The target is the TrpR-like protein YerC/YecD from the Terrabacteria group.

Target sequence: MEVGSKLRDPLIDRLFEDILLLESKEECYRFFADLCTVGEIKALAQRLEVARMLYDNKTYAAIGERTGASTATISRVKRFLEYGAGGYSLILTREQTRKKKTTDAVEGKRTREENAGGD

Starting antibody Fv, with heavy chain (HC) and light chain (LC) each numbered sequentially: VH: QVQLVQSGGGVVQPRRSLRLSCAASGFTIRTYAMHWVRQAPGKGLEWVAVIQGYDGLTYYADSVKGRFTVSRDNSKNTLYLQMNSLRAEDTSVYYCARVYLEEDDDDDVSTYMDTWGQGTLVTVSS VL: QPVLTQPPSASGSPGQRVTISCSGSSSNIGNFQVNWYQQLPGTAPKLLIYSDNKRASGVPDRFSGSKSGTSASLAISGLQSEDEAVYYCAAEDSSGLGYYVFGGGTKLTVL

Co-folded model of the target and the binder:
Amino acid sequence: MEVGSKLRDPLIDRLFEDILLLESKEECYRFFADLCTVGEIKALAQRLEVARMLYDNKTYAAIGERTGASTATISRVKRFLEYGAGGYSLILTREQTRKKKTTDAVEGKRTREENAGGD
Amino acid sequence: QVQLVQSGGGVVQPRRSLRLSCAASGFTIRTYAMHWVRQAPGKGLEWVAVIQGYDGLTYYADSVKGRFTVSRDNSKNTLYLQMNSLRAEDTSVYYCARVYLEEDDDDDVSTYMDTWGQGTLVTVSS
Amino acid sequence: QPVLTQPPSASGSPGQRVTISCSGSSSNIGNFQVNWYQQLPGTAPKLLIYSDNKRASGVPDRFSGSKSGTSASLAISGLQSEDEAVYYCAAEDSSGLGYYVFGGGTKLTVL
Repeated sequence: MEVGSKLRDPLIDRLFEDILLLESKEECYRFFADLCTVGEIKALAQRLEVARMLYDNKTYAAIGERTGASTATISRVKRFLEYGAGGYSLILTREQTRKKKTTDAVEGKRTREENAGGD
Repeated sequence: QVQLVQSGGGVVQPRRSLRLSCAASGFTIRTYAMHWVRQAPGKGLEWVAVIQGYDGLTYYADSVKGRFTVSRDNSKNTLYLQMNSLRAEDTSVYYCARVYLEEDDDDDVSTYMDTWGQGTLVTVSS
Repeated sequence: QPVLTQPPSASGSPGQRVTISCSGSSSNIGNFQVNWYQQLPGTAPKLLIYSDNKRASGVPDRFSGSKSGTSASLAISGLQSEDEAVYYCAAEDSSGLGYYVFGGGTKLTVL
């Protein structure tokens, strides 16, 4: 599926370029709080959590319970996760990589401390 | 013109390996999800595997997990199915198919296998 | 066996109407779009109906699809000898990412 044939627009290009200027979670909160309604932000967050849970092989029942998403919403997110422009997969794989680095650093630190173990 | 041309089939002994190819033309394989679907002689269609566009995540039917691997070479615009530890029940015509995502207005998104390869016969026999 | 249930065969005379059923569950047809594929003898499958009821390019309007609950139906009116083929329903399945399921196929004979 080709990215963004309906999204090709100079204003949208500029929006994405400006989003790339954000450097922290705090800056994201400030920018998106000004740009969006609370409802819009919550809808985006819900869809991303649904995608994350689908990626982790959670059931529709578990996803609905945690996120409040309808089965229609879950099925729509699943379709884009599987057949969309790869945006969900892009972010979710990067999250997995970041999570693995944090876990490996903690386990490596714990292992080194245990091996060095004070007598 | 969008086309999928398949190759690589043949007769192979059980527990051996075979790699199927599916060459795409008229579109860039990197941005499309692609399915492998097989059909045993005289039987119906059975889904085998899918590779997603872009990041290339793969998913497999339970019957082939751990034995089959889908991959692609974007520079050759070609999809592959590596079939290892072949069994007699893997004997089938194997099809590759492109998934098209159709975006209607603002509302509905449709997905379907819009283009199929011609099929490649794999026979696993002693 | 196939996850989606279709009658193994169907028949009709030229000019008549025939329907082919497809029965699934909430894990597939109930939550996902149904597609139909036509396979003429000795050929690869071809998309016929997508998104429950939309005709693929070049498919005559005598082919129609519908969906209700966990069941889908393909209707062929004005039956012609060239319609003799095997018809498969298909859908995604919520059992896992990437999972896709087909019906067992219905062999349509034109009498």

All structures and effects on binding described here come from computational prediction, not from laboratory measurement.

The predicted effect of HC T31S + LC Y100F on binding is neutral. HC Ser31, in CDR-H1, forms a hydrogen bond with target Glu2, which the threonine only grazes, while LC position 100 stays at the fringe of target Tyr83 with either ring. Contacts with target Ser89 and Tyr55 lapse elsewhere, perhaps offsetting the new bond. The starting design remains the incumbent, the best so far.

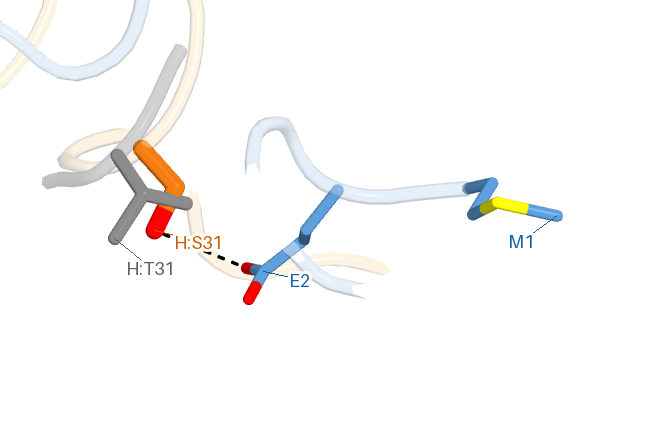
HC T31S beside target Met1 and Glu2, with the old side chain gray, the new one orange and target residues blue. The close-ups each come from a single predicted structure, whose polar contacts are dashed; the description keeps to bonds found in a majority of the models.

The HC Q52N + HC V99F variant is predicted to keep about the same affinity. In CDR-H2, HC Asn52 bonds to the backbone of target Glu82, replacing the glutamine's bonds to Leu81 and Ser89. In CDR-H3, HC Phe99 lies against target Tyr83 as the valine does, although HC His35 loses its hydrogen bond to that tyrosine. Neither change is kept.

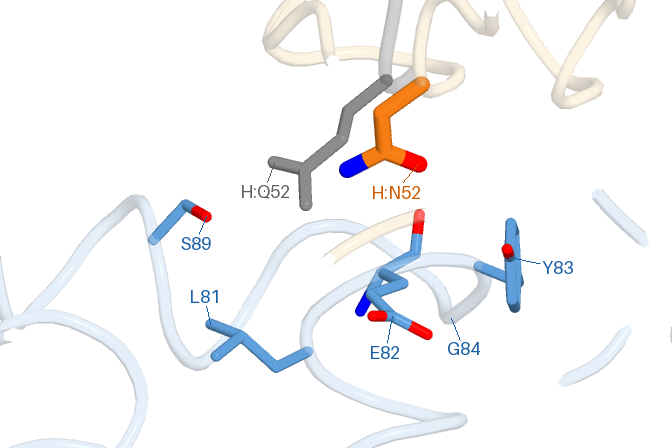
HC Q52N with target Leu81, Glu82 and Ser89.

HC Y54W + HC E103P yields a binder expected to grip the target about as firmly as the incumbent. The larger ring of HC Trp54 retains target Ala85 and Gly86, reaches Glu2 and Val3, and bonds to the backbones of Met1 and Ala85. HC Pro103, which has no amide hydrogen, gives up a backbone bond and packing with target Lys6. Gain and loss may cancel, and the incumbent stands.

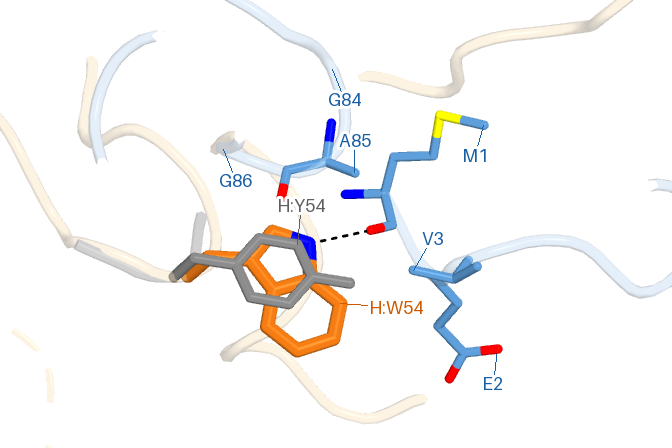
HC Y54W with target Met1, Glu2, Val3, Ala85 and Gly86.

With HC Y54H + LC G98E, the modelled hold on the target loosens. The variant cannot be placed reliably, so only the old contacts offer clues. HC Tyr54 rests on target Ala85 and Gly86, and the backbone of LC Gly98, in CDR-L3, bonds to target Glu82. A glutamate so near that carboxylate could be repelled. Both changes are dropped.

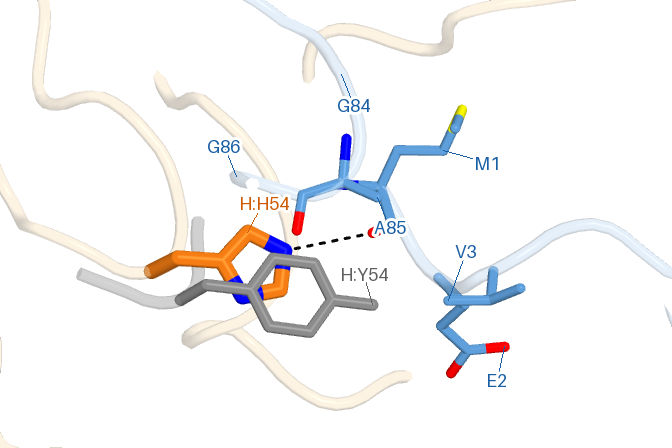
HC Y54H with target Met1, Ala85 and Gly86.

For HC Q52W + HC L57K, the prediction is that binding improves. HC Trp52 exchanges the glutamine's hydrogen bonds for packing across target Tyr55, Leu81 and Glu82, a largely nonpolar patch that plausibly suits an indole. HC Lys57 keeps the leucine's contact with target Tyr55 but not with Thr93. Their contributions cannot be separated, and both pass into the new incumbent.

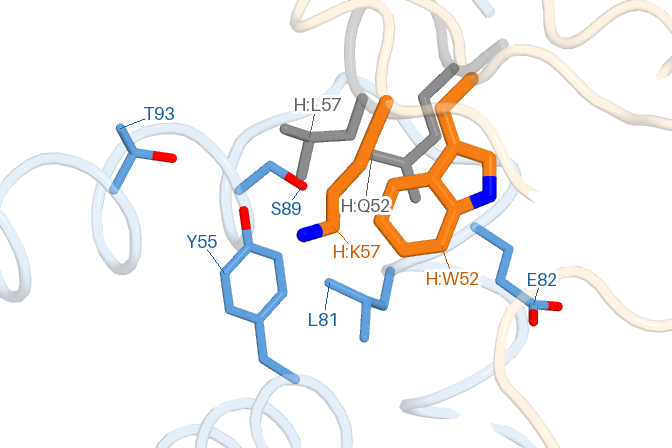
HC Q52W + HC L57K with target Tyr55, Leu81, Glu82, Ser89 and Thr93.

As a result of HC V99E + LC E92L, predicted affinity decreases sharply, and no dependable complex emerges. In the incumbent, both original residues touch target Tyr83, and LC Glu92 also forms a salt bridge with target Lys78. Burying a carboxylate against the ring may be costly, as may placing leucine among charged neighbours. The variant is discarded.

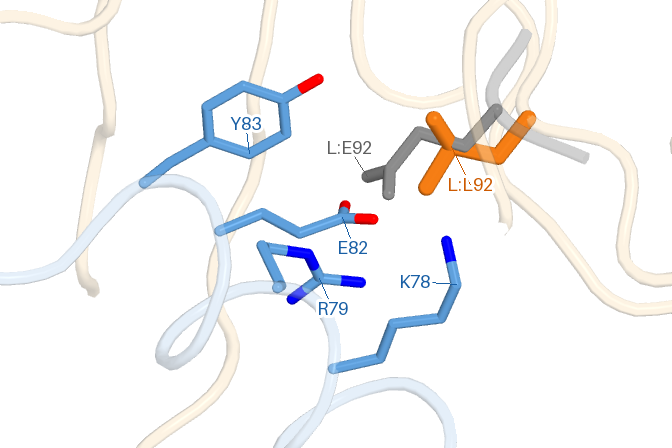
LC E92L laid onto the incumbent's pose, with target Lys78, Arg79, Glu82 and Tyr83.

The computed effect of HC T31G + LC F32G is roughly neutral. HC Gly31 keeps a backbone bond to target Met1 but loses Glu2. In CDR-L1, removing the LC Phe32 ring ends its packing against target Ser75 and Lys78, and the LC Glu92 salt bridge also disappears. New contacts, including LC Gln33 with target Arg79, may compensate. The incumbent is unchanged.

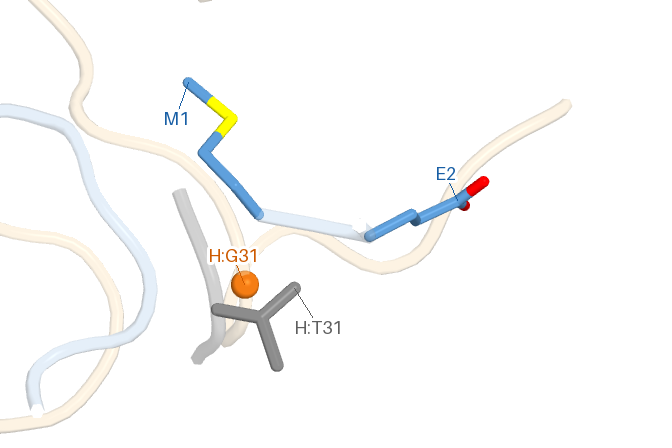
HC T31G with target Met1 and Glu2.

The HC G53P + LC E92N variant gains predicted affinity. HC Pro53 meets target Tyr83, whereas the glycine has no lasting contact. LC Asn92 forgoes the salt bridge to target Lys78, but hydrogen-bonds to Tyr83 and removes a negative charge from beside Glu82. Fuller enclosure of the tyrosine and relief of repulsion could both contribute, and the pair is carried forward.

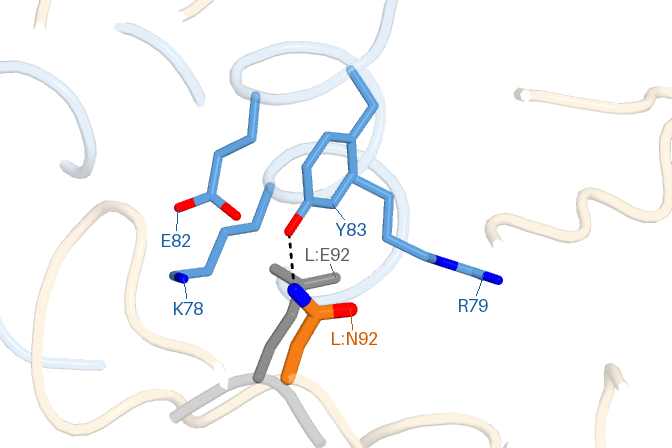
LC E92N with target Lys78, Arg79, Glu82 and Tyr83.

HC L101D + LC G98E yields a binder predicted to grip far less firmly than the incumbent, with no trustworthy bound structure. HC Leu101, in CDR-H3, sits among target Met1, Phe80 and Tyr83, hydrophobic surroundings that would poorly repay stripping water from an aspartate. LC Glu98 again risks repulsion from target Glu82. Neither change is retained.

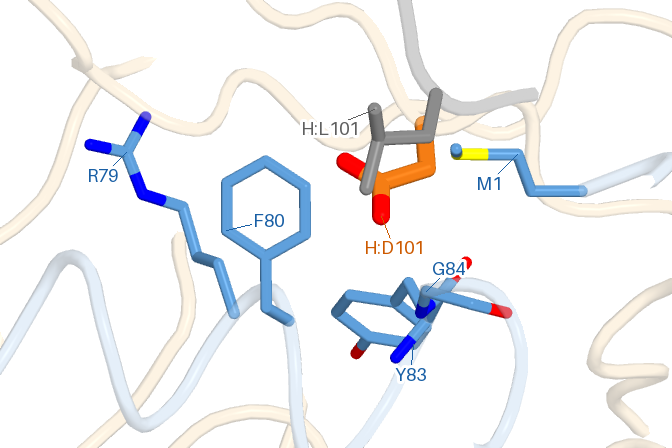
HC L101D laid onto the incumbent's pose, with target Met1, Phe80 and Tyr83.

With HC M34I + LC F32M, the computed hold on the target tightens. LC Met32 keeps the phenylalanine's contact with target Lys78 and trades Ser75 for Tyr60. Its neighbours LC Asn31 and LC Gln33 gain packing with target Tyr60 and Arg79, respectively, suggesting that the flexible side chain lets CDR-L1 settle. HC position 34 has no consistent target contact before or after, so any contribution is probably indirect. This variant becomes the incumbent.

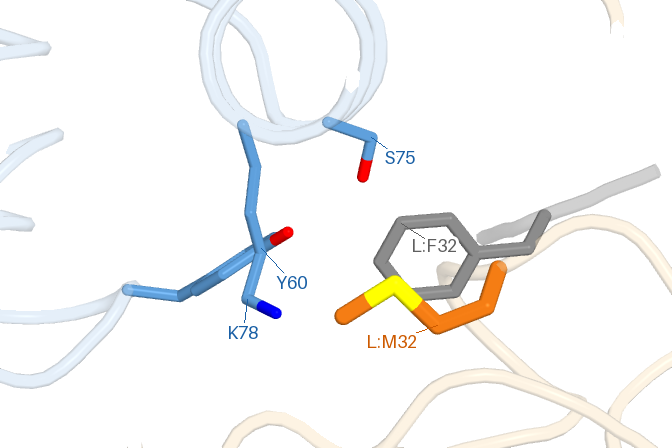
LC F32M with target Tyr60, Ser75 and Lys78.

For HC Y54L + HC L101R, predicted binding worsens greatly. HC Leu54 loses the tyrosine's bond to the target Met1 backbone and only brushes Ala85 and Gly86. HC Arg101 leaves target Met1, Phe80 and Tyr83 for Gly84. The loss of hydrophobic packing probably outweighs a new salt bridge between HC Asp108 and target Arg79, and the variant is set aside.

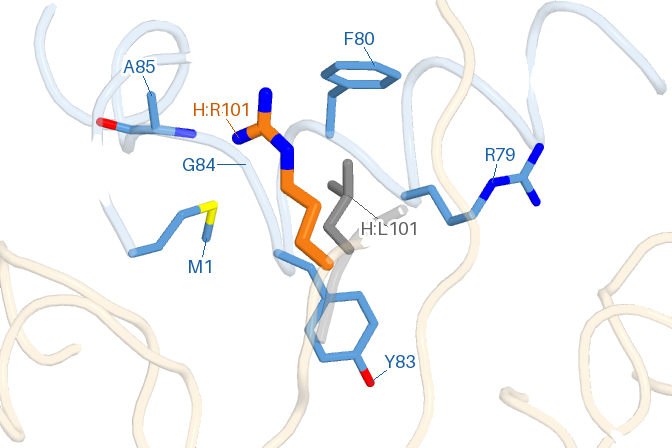
HC L101R with target Met1, Phe80, Tyr83 and Gly84.

As a result of HC W52R + HC T111V, modelled affinity decreases. HC Arg52 still touches target Glu82, but forms no salt bridge with it and loses the indole's contacts with Tyr55 and Leu81. HC Val111, in CDR-H3, preserves the threonine's packing with target Arg79 and Tyr83, while the HC His35 bond to Tyr83 lapses. The missing indole is a plausible cause, though not an isolated one. The incumbent stays.

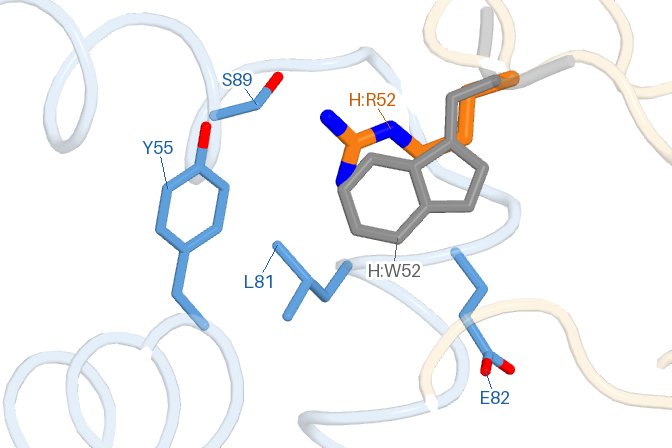
HC W52R with target Tyr55, Leu81 and Glu82.

The expected effect of HC A33L + HC V109T on binding is negative. HC Leu33 adds target Glu82 to the alanine's contact with Tyr83, and HC Thr109, like the valine, bonds to target Arg79 and touches Phe80. However, HC His35 and HC Asp107 lose their bonds to target Tyr83 and Arg76, and LC Gln33 parts from Arg79. Added bulk near Tyr83 may disturb the surrounding fit. The changes are not adopted.

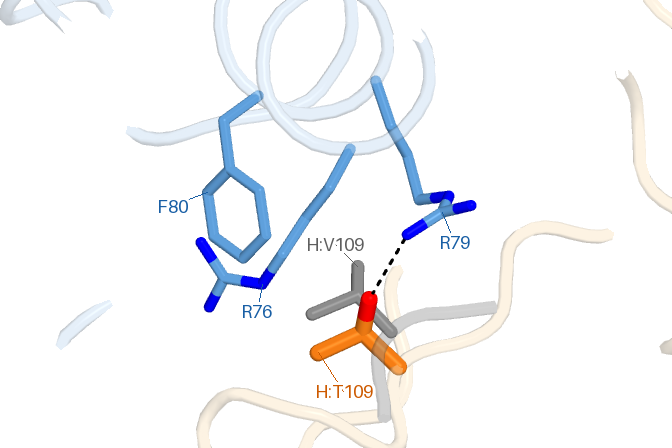
HC V109T with target Arg76, Arg79 and Phe80.

The HC L101M + LC L97Y variant suffers a large loss of predicted affinity. HC Met101 keeps the leucine's partners and adds target Arg79 and Gly84. In CDR-L3, where LC Leu97 touches only target Tyr55, the tyrosine packs against Leu54, Tyr55 and Asn57 and bonds to their backbones. These richer contacts do not explain the result, and the incumbent stands.

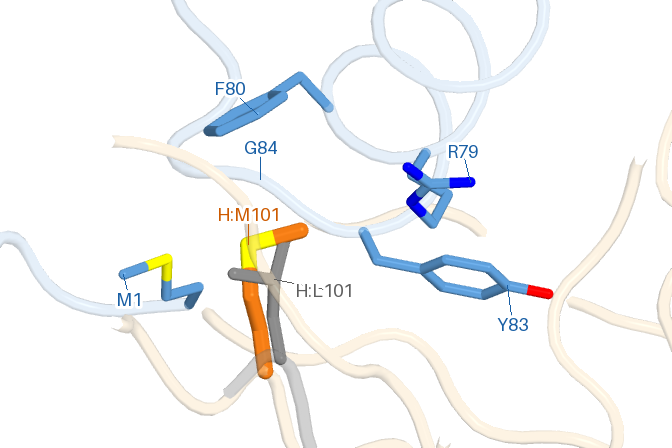
HC L101M with target Met1, Arg79, Phe80, Tyr83 and Gly84.

LC M32E + LC Q33L yields a binder modelled to grip about as firmly as the incumbent. LC Glu32 replaces packing against target Tyr60 and Lys78 with hydrogen bonds to Tyr60 and Ser75, and LC Leu33 lies along target Arg79 as the glutamine does. This region appears to accept either polar or nonpolar contact. Neither change is carried forward.

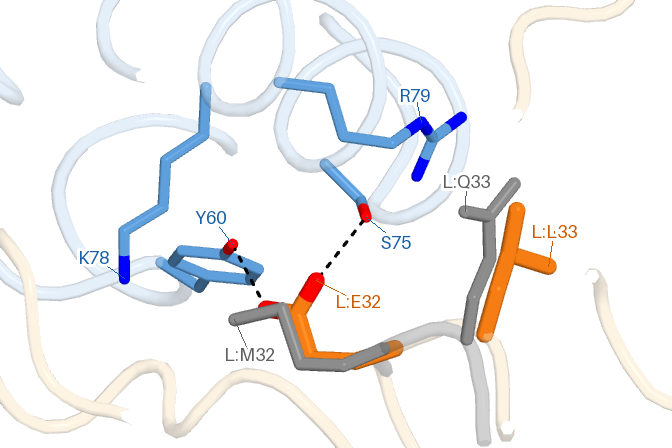
LC M32E + LC Q33L with target Tyr60, Ser75, Lys78 and Arg79.

With HC V99I + HC D107H, the predicted hold on the target is essentially unchanged. HC Ile99 maintains nonpolar contact with target Tyr83. HC position 107 bonds to target Arg76 through its backbone in both designs, which may be why the charge seems dispensable. The incumbent is retained.

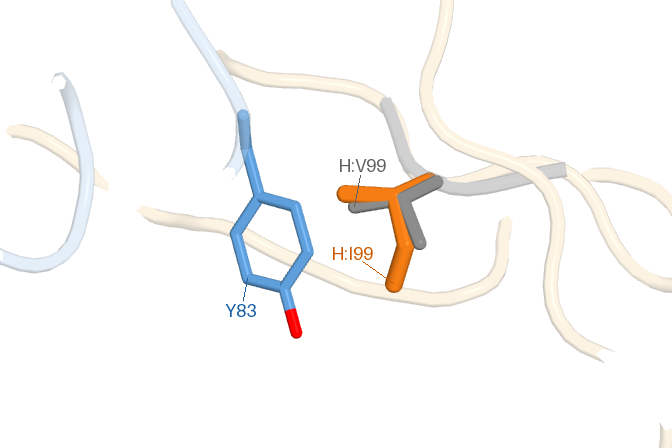
HC V99I with target Tyr83.

For HC L101D + LC N92K, computed binding worsens severely, and the binder's placement is uncertain. Aspartate again replaces the leucine that contacts target Met1, Phe80 and Tyr83. In the incumbent, LC Asn92 bonds to target Glu82 and Tyr83; lysine could disrupt those bonds and would bring positive charge near target Lys78 and Arg79. The variant is rejected.

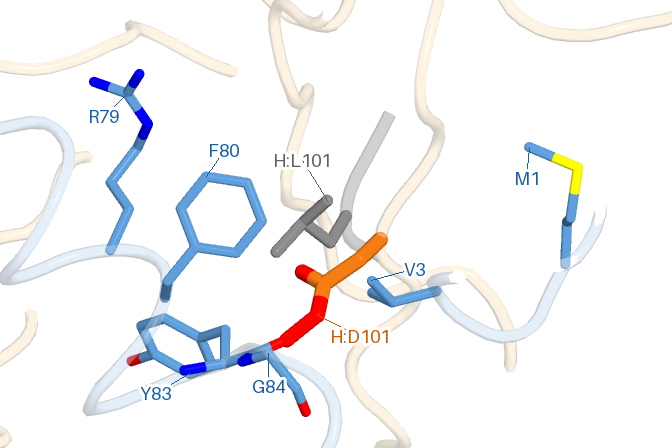
HC L101D with target Met1, Arg79, Phe80 and Tyr83.

The best design overall carries HC M34I + Q52W + G53P + L57K and LC F32M + E92N, and is predicted to bind far better than the starting design.

Final sequence: VH: QVQLVQSGGGVVQPRRSLRLSCAASGFTIRTYAIHWVRQAPGKGLEWVAVIWPYDGKTYYADSVKGRFTVSRDNSKNTLYLQMNSLRAEDTSVYYCARVYLEEDDDDDVSTYMDTWGQGTLVTVSS VL: QPVLTQPPSASGSPGQRVTISCSGSSSNIGNMQVNWYQQLPGTAPKLLIYSDNKRASGVPDRFSGSKSGTSASLAISGLQSEDEAVYYCAANDSSGLGYYVFGGGTKLTVL

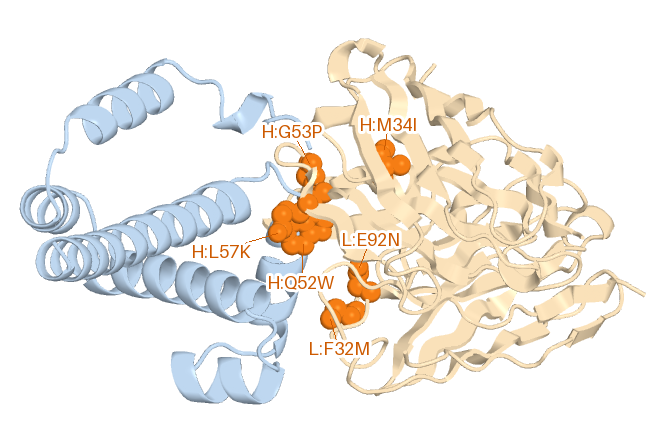
The whole final complex, with the target pale blue, the binder pale orange and side chains that differ from the start as orange spheres.

The predictions favor a binder that surrounds target Tyr83, with packing from HC Ala33, Pro53, Val99, Leu101 and Thr111 and hydrogen bonds from HC His35 and LC Asn92. They favor tryptophan at HC 52 against target Tyr55 and Leu81, leucine at HC 101 against target Met1 and Phe80, a large aromatic ring at HC 54, and a neutral amide at LC 92. HC 99 accepts several nonpolar side chains. LC 32 is more permissive, with methionine present in the best design, and the backbone contacts at HC 31 and HC 107 tolerate substitution.

Because the changes come in pairs, preferences at single positions remain inferences. With that caution, the predictions disfavor charge at HC 99 or HC 101, arginine at HC 52, leucine or lysine at LC 92, glutamate in place of LC Gly98, and possibly extra bulk at HC 33 or LC 97. Additional contacts or salt bridges alone do not ensure stronger predicted binding.